# Substitutions in a minibinder against hemolysin

The target is hemolysin from Enterococcus faecalis.

Target sequence: SNADEVENLYTQVADNEYLVQGRMLIDEFNEVFETDLHMSDVDTMAGYLITALGTIPDEGEKPSFEVGNIKLTAEEMEGTRLLVLRVHFYDEE

Starting binder sequence: NEQEELDAMYREVVRMLFRLLREAAEAGDDEAIPYLRRILAQVINPNAEGDDEEGRRRARRTFRQARAPIAEFEANNPDGGGGRRRRRRRRR

Folding the sequences together gives this model.
């Protein structure tokens, strides 16, 4: 289907949980998940999370950042590159 | 090895930019923040450039180029530069 290009960028691992490639664009993420993340001059989800965290995680650290109902976790690093984010969506209280 | 050296350079540059951004925010330097964030974005948008060897070479070039504007910022903003203060500028 025409969605194959976007599906290569993420995988669902639980009802409210996905693994997302760091190279996925913020605009693509917003379209797929119906969100409204924004960050000036930053294009990718990896860039978004690194900037939001204020640090480059060491391999294995897996820090998280929460925005709205979304928890973003640095799931997999390769050296200094964030390859995979874990994304968890919370319901409203 | 060569990759480890490049990773260390990248971490150094990004860590310095985060420190400078933190110091600029604490000082209320609203002009420095967007400038530093633009440099940071050029260094950390690496996933579009860094998935293969060619992308990694482009990313490495980008973070090396970021050192010049960081050094210039530190020279003009002693509170924001790597923990070092510029006493000569204050005497002018």
């Amino acid at each position: 289907s025409n969605a194959d290009e976007v599906e290569n960028l993420y995988t669902q691992v639980a009802d409210n949980e996905y693994l997302v490639q760091g190279r996925m664009l913020i605009d693509e993420f917003n379209e797929v998940f119906e969100t409204d993340l924004h960050m000036s001059d930053v294009d990718t989800m990896a860039g978004y999370l690194i900037t939001a965290l204020g640090t480059i995680p060491d391999e294995g650290e897996k820090p998280s950042f929460e925005v709205g109902n979304i928890k973003l976790t640095a799931e997999e690093m390769e050296g200094t590159r964030l390859l995979v984010l874990r994304v968890h969506f919370y319901d409203e209280e | 090895n060569e990759q480890e050296e490049l990773d260390a350079m990248y971490r150094e540059v990004v860590r310095m930019l985060f420190r400078l951004l933190r110091e600029a925010a604490e000082a209320g330097d609203d002009e420095a923040i967007p400038y530093l964030r633009r440099i940071l974005a050029q260094v950390i948008n690496p996933n579009a450039e860094g998935d293969d060897e060619e992308g990694r070479r482009r990313a490495r070039r980008t973070f090396r180029q970021a050192r010049a504007p960081i050094a210039e910022f530190e020279a003009n903003n002693p509170d924001g530069g790597g923990g070092r203060r510029r006493r000569r500028r204050r005497r002018r």

All structures and binding changes here are computed predictions, not measurements.

## Design 1

Problem: With R to S at position 38 and R to I at position 56, how does the variant stack up against its template, the starting binder?

Solution: Behind it in predicted binding. Binder R38 grazes target D41, while R56 has no steady contact. Losing positive charge near an aspartate may matter, but the variant's placement is uncertain.

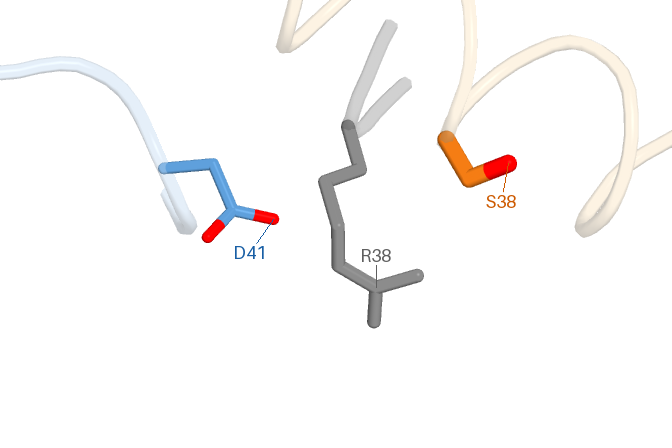
R to S at position 38 near target D41, with the old side chain gray, the new orange and target residues blue. The close-ups each come from a single predicted structure, whose polar contacts are dashed; the discussion ignores those that don't recur across predictions.

## Design 2

Problem: Do D to Y at position 7, L to N at position 40 and A to E at position 59 make a better binder?

Solution: No, a worse one is predicted. Binder D7 rests on target T80, binder L40 brushes target T51, and binder A59 has no consistent partner. The variant docks unreliably, leaving the cause open.

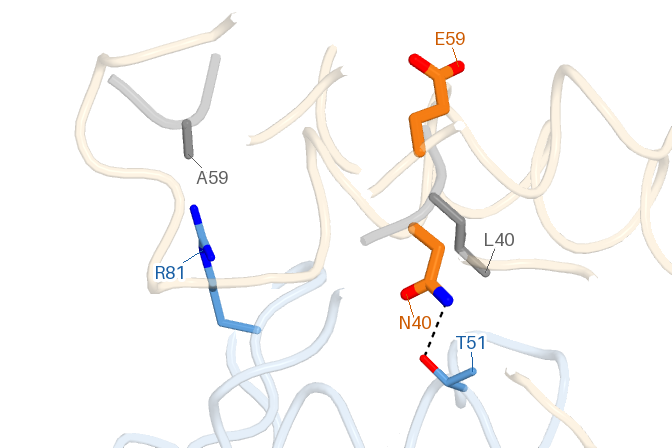
L to N at position 40 and A to E at position 59, with target T51 and R81.

## Design 3

Problem: Is F to R at position 18, with R to Q at position 37, a downgrade?

Solution: Yes, a predicted downgrade. Binder F18 covers target I50, T51, G54 and T55, while binder R37 is peripheral. Charged arginine probably suits that uncharged patch poorly, though its contacts are unresolved.

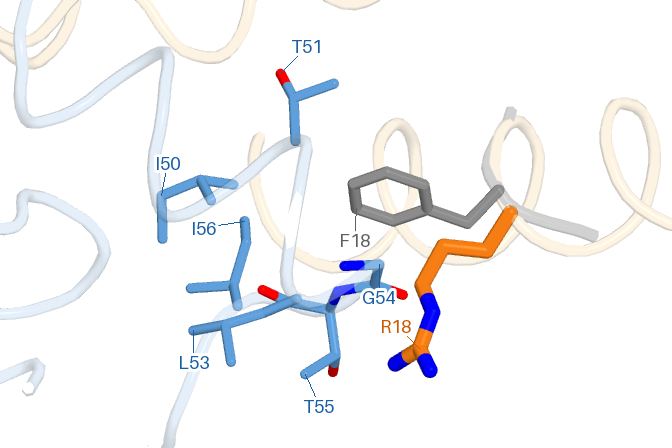
F to R at position 18, overlaid on the template's pose, with target I50, T51, G54 and T55.

## Design 4

Problem: With R to G at position 11 and I to T at position 44, does the variant bind less well?

Solution: Yes, as modelled. Binder R11 forms a salt bridge with target D58 and hydrogen bonds to the target backbone at I56 and G79. Binder I44 lies against target G47 and I50. Smaller replacements plausibly sacrifice these contacts, and no clear pose emerges.

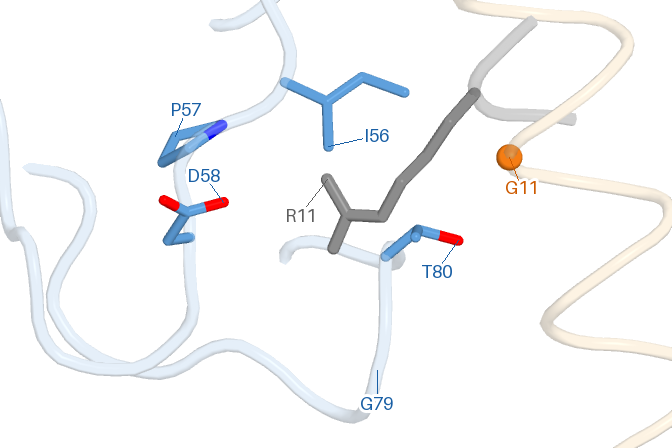
R to G at position 11, with target I56, D58 and G79.

## Design 5

Problem: Do I to Q at position 44 and G to E at position 50 give a weaker or stronger partner?

Solution: Weaker, the prediction suggests. Binder G50, in a loop, only skims target R81. Polar glutamine may be a poor replacement for isoleucine against target G47 and I50, but the new arrangement is uncertain.

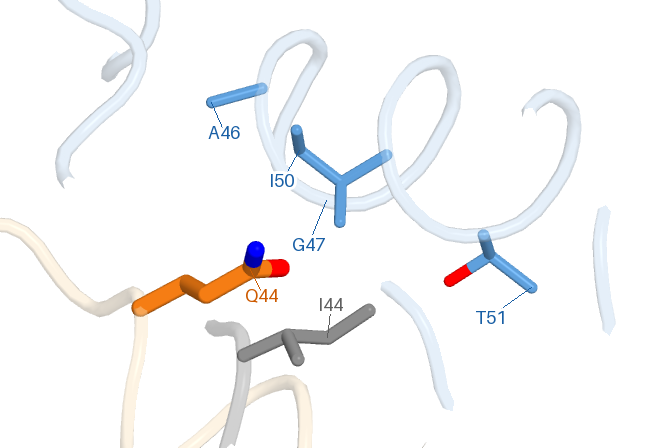
I to Q at position 44, with target G47 and I50.

## Design 6

Problem: What is the verdict on R to W at position 11, L to Q at position 40 and G to Y at position 50?

Solution: Detrimental to predicted binding. Binder L40 and G50 touch the target only lightly, so suspicion falls on position 11, where tryptophan cannot keep the salt bridge to target D58. No dependable pose confirms this.

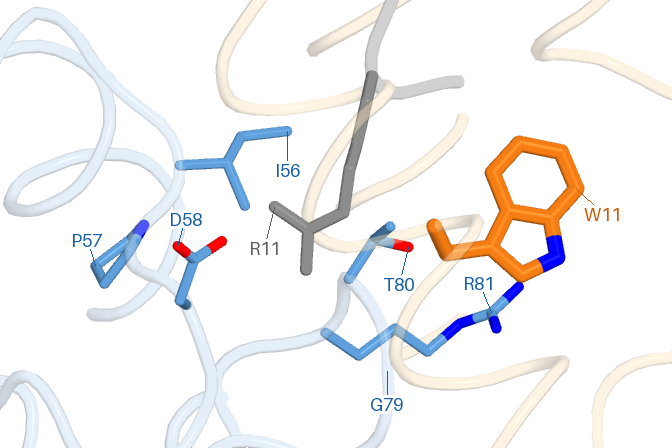
R to W at position 11, overlaid on the template's pose, with target I56, D58 and T80.

## Design 7

Problem: How does a variant with V to L at position 14, F to H at position 18 and N to K at position 45 compare with the template?

Solution: It falls behind in predicted binding. Binder V14 meets target I56 beside the patch under binder F18, and binder N45 hydrogen bonds to the target backbone at D41 and D43. Either packing or polar anchoring could suffer, and the new contacts are unclear.

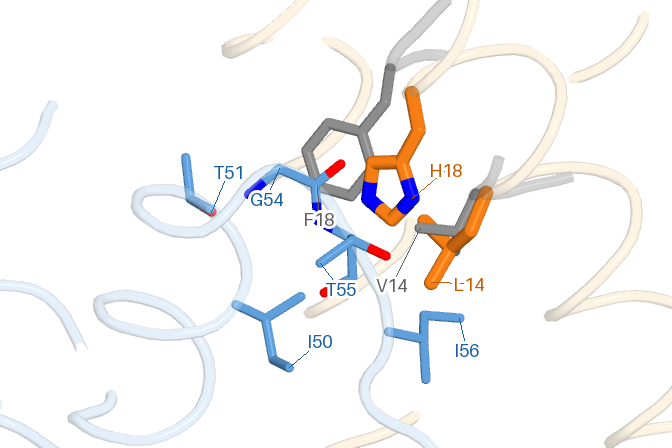
F to H at position 18 and V to L at position 14, with target I50, T51 and I56.

## Design 8

Problem: Do F to W at position 18, L to K at position 40 and A to I at position 41 improve the binder?

Solution: No, it is predicted to be worse. Binder A41 sits against target D41, and binder F18 against target I50 and its neighbours. Larger side chains might crowd both sites, although the variant cannot be placed confidently.

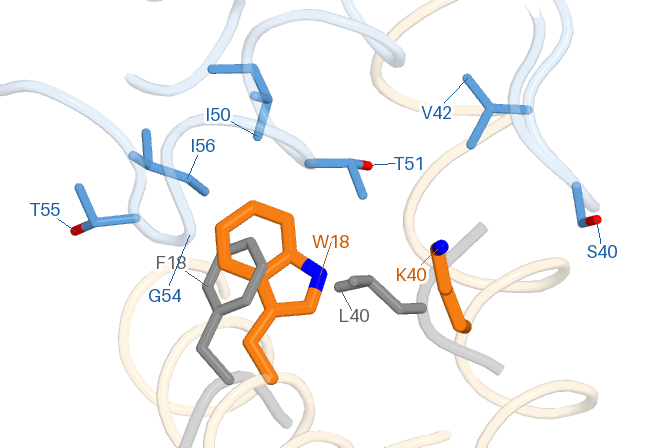
F to W at position 18 and L to K at position 40, with target S40, V42, I50 and T51.

## Design 9

Problem: Should R to Y at position 11, with F to G at position 18, count as a downgrade?

Solution: Yes, in the prediction. The binder gives up both the charge paired with target D58 and the ring covering target I50 and T51, which may be why it finds no settled pose.

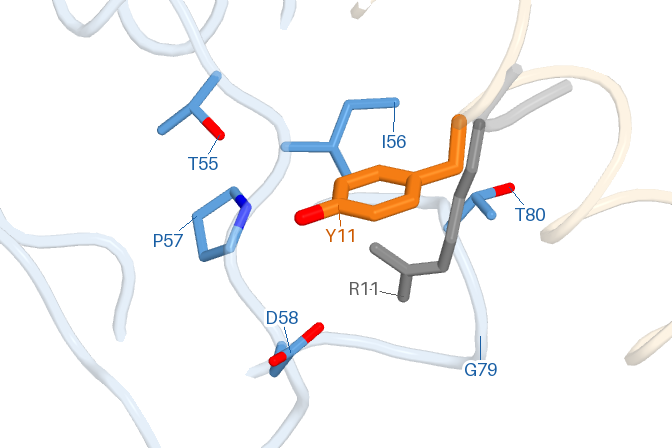
R to Y at position 11, overlaid on the template's pose, with target I56, D58 and T80.

## Design 10

Problem: Do R to E at position 38, A to P at position 41 and A to S at position 59 reduce binding?

Solution: Yes, expected binding drops. Binder R38 and A41 both border target D41. Glutamate could repel that aspartate and proline could distort the binder's second helix, but no trustworthy pose separates these possibilities.

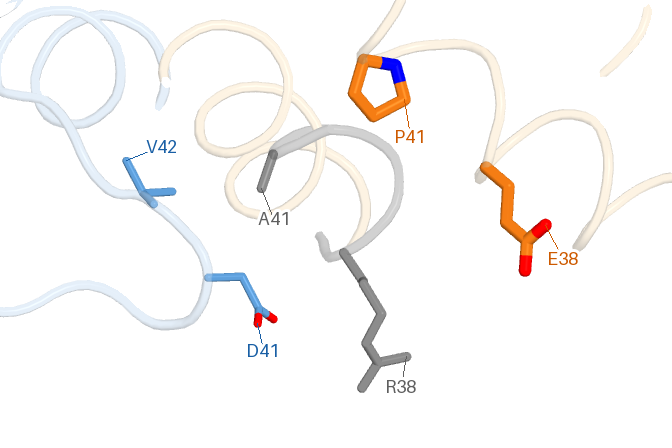
A to P at position 41 and R to E at position 38, overlaid on the template's pose, with target D41 and V42.

## Design 11

Problem: Is the binder weaker or stronger with F to I at position 18, I to Q at position 44 and G to F at position 55?

Solution: Weaker, as computed. Binder F18 and I44 both contact target I50, while binder G55 makes no lasting contact. Poorer hydrophobic packing is a plausible cause, though the docking is uncertain.

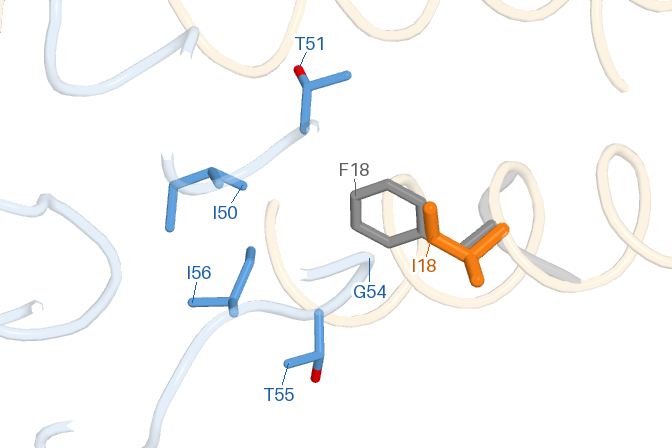
F to I at position 18, overlaid on the template's pose, with target I50, T51 and G54.

## Design 12

Problem: What is the verdict on F to H at position 18 and L to M at position 40?

Solution: Detrimental, by prediction. No reliable pose results. Methionine is a mild change at a marginal contact, so the likelier cause is the more polar histidine replacing phenylalanine over target I50 and T51.

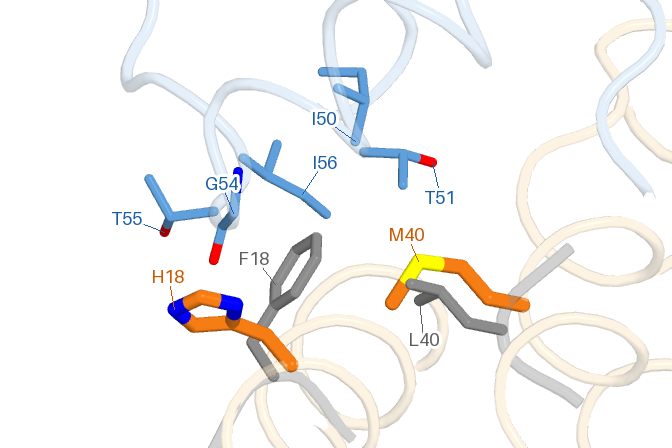
F to H at position 18 and L to M at position 40, with target I50, T51 and G54.

## Design 13

Problem: How does Y to F at position 10, with E to L at position 49, stack up against the template?

Solution: Far ahead in predicted binding, so this design replaces the starting binder as template. Binder F10 keeps tyrosine's packing against target I56 and T80, without the hydroxyl. Binder L49 rests on target T44, whereas glutamate has no steady contact, and binder D7 gains contact with target G79. Both substitutions may make the interface easier to bury, but neither is tested alone.

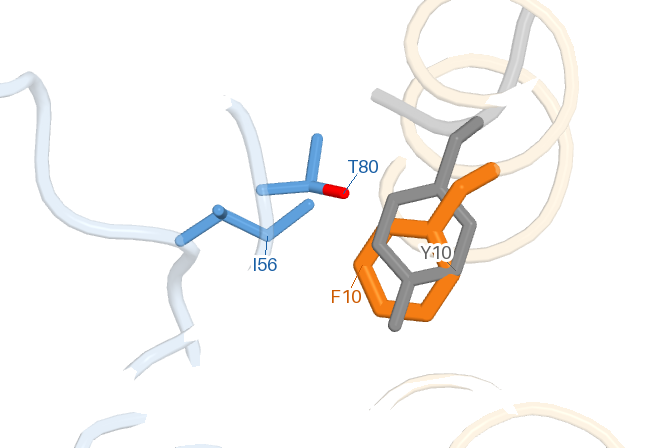
Y to F at position 10, with target I56 and T80.

## Design 14

Problem: Do R to V at position 11 and N to R at position 45 make a better binder?

Solution: No, a far worse one is predicted. Binder V11 touches target I56 and T80 but loses arginine's hydrogen bond to the target G79 backbone. Binder R45 gains a salt bridge with target D43 but forfeits asparagine's hydrogen bonds to target D41 and D43. The charge pair apparently cannot compensate.

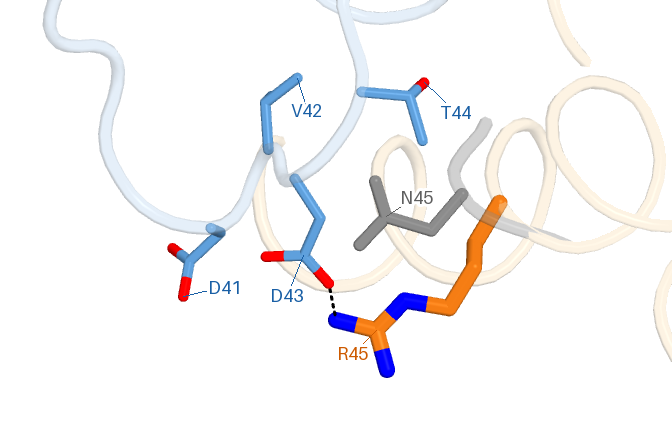
N to R at position 45, with target D41 and D43.

## Design 15

Problem: Is D to L at position 7, with A to S at position 41, a step down?

Solution: Yes, a large predicted one. Binder D7 hydrogen bonds to target T80, which a leucine side chain cannot do, and serine adds polarity beside target D41. With the pose uncertain, either could be responsible.

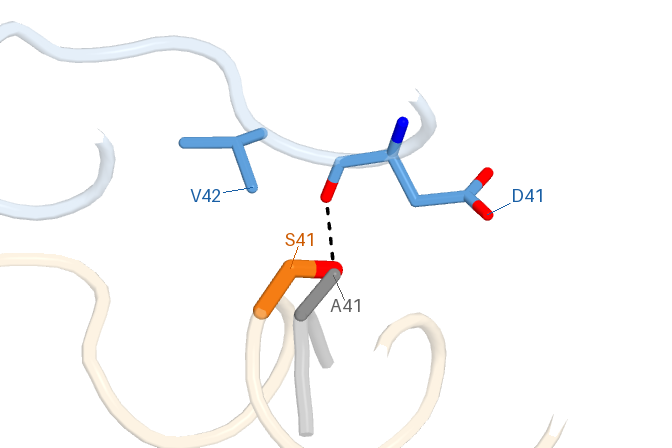
A to S at position 41, with target D41 and V42.

## Design 16

Problem: With D to R at position 7 and R to Q at position 37, does the variant bind less well?

Solution: Yes, far less well in the prediction. Binder R37 only grazes target T51, whereas binder D7 fits against target G79 and T80. Arginine may be too long for that spot, though no firm pose shows this.

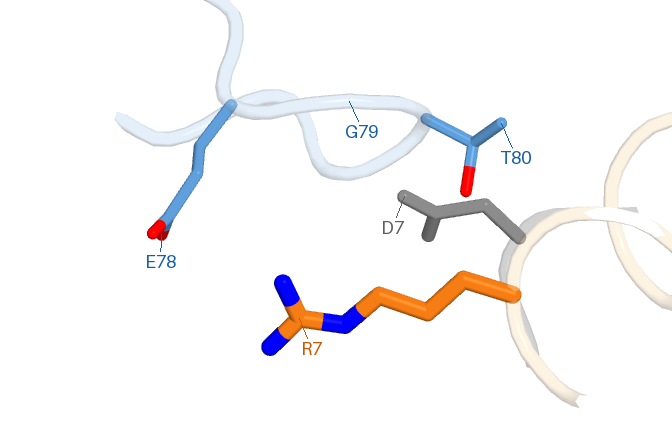
D to R at position 7, with target E78, G79 and T80.

## Design 17

Problem: Do A to G at position 41 and N to W at position 47 give a weaker or stronger partner?

Solution: Stronger, as modelled, and this becomes the template. Like asparagine, binder W47 hydrogen bonds to target T80 and, through its backbone, to target R81. It also lies against that arginine, a common partner for aromatic rings. This may outweigh binder G41's lighter touch on target D41. Elsewhere, binder D7 gains a hydrogen bond to the target T80 backbone, while binder R11 loses its bond to target G79.

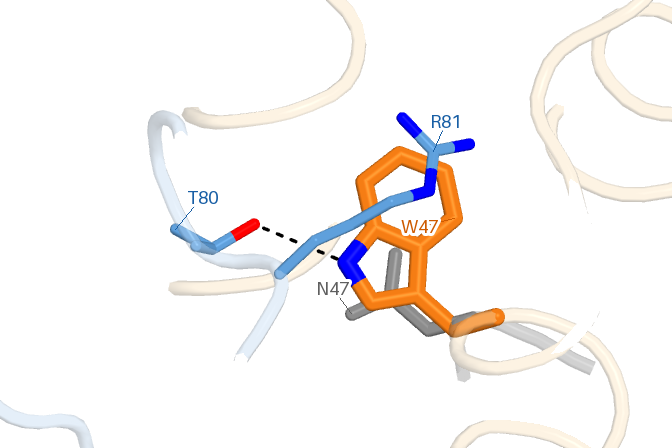
N to W at position 47, with target T80 and R81.

## Design 18

Problem: What is the verdict on Q to E at position 3, D to S at position 7 and A to Y at position 48?

Solution: Beneficial to predicted binding, and all are kept. Binder E3 turns a glancing contact with target R81 into a salt bridge, and binder S7 preserves hydrogen bonding to target T80. Where alanine reaches only target T44, binder Y48 also meets target A46, G47, I50, R81 and L82 and hydrogen bonds to the T80 backbone. Filling this space probably helps, but its share is not isolated.

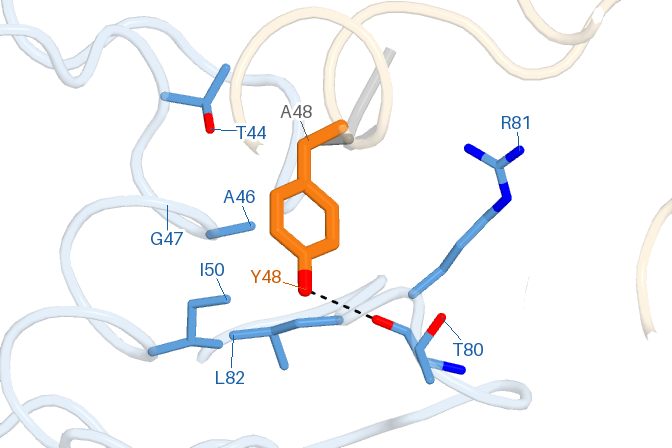
A to Y at position 48, with target T44, I50, T80, R81 and L82.

## What the target wants

Design 18 is the best overall, with predicted binding far better than the start's.

Final sequence: NEEEELSAMFREVVRMLFRLLREAAEAGDDEAIPYLRRILGQVINPWYLGDDEEGRRRARRTFRQARAPIAEFEANNPDGGGGRRRRRRRRR

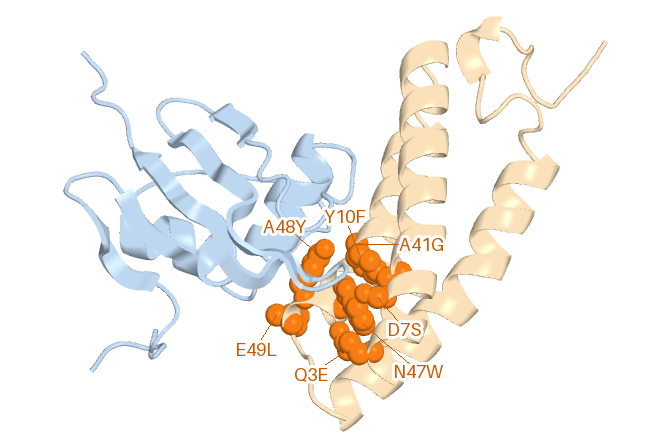
The final complex, with the target pale blue, the binder pale orange and side chains that differ from the start as orange spheres.

On the binder's first helix, the predictions favor nonpolar F10 and V14, alongside R11, against target I56, and binder F18 over target I50, T51, G54 and T55. They also favor an acid at position 3 for target R81 and a short hydrogen-bonding side chain at position 7 for target T80.

On the second helix, they favor binder N45 bonding to the target backbone at D41 and D43, aromatic residues at positions 47 and 48 around target T80 and R81, and leucine at position 49 against target T44.

They disfavor variants that replace binder R11, F18, I44 or N45, or put bulky residues at position 7. Every design combines substitutions, so these preferences for individual positions remain inferences.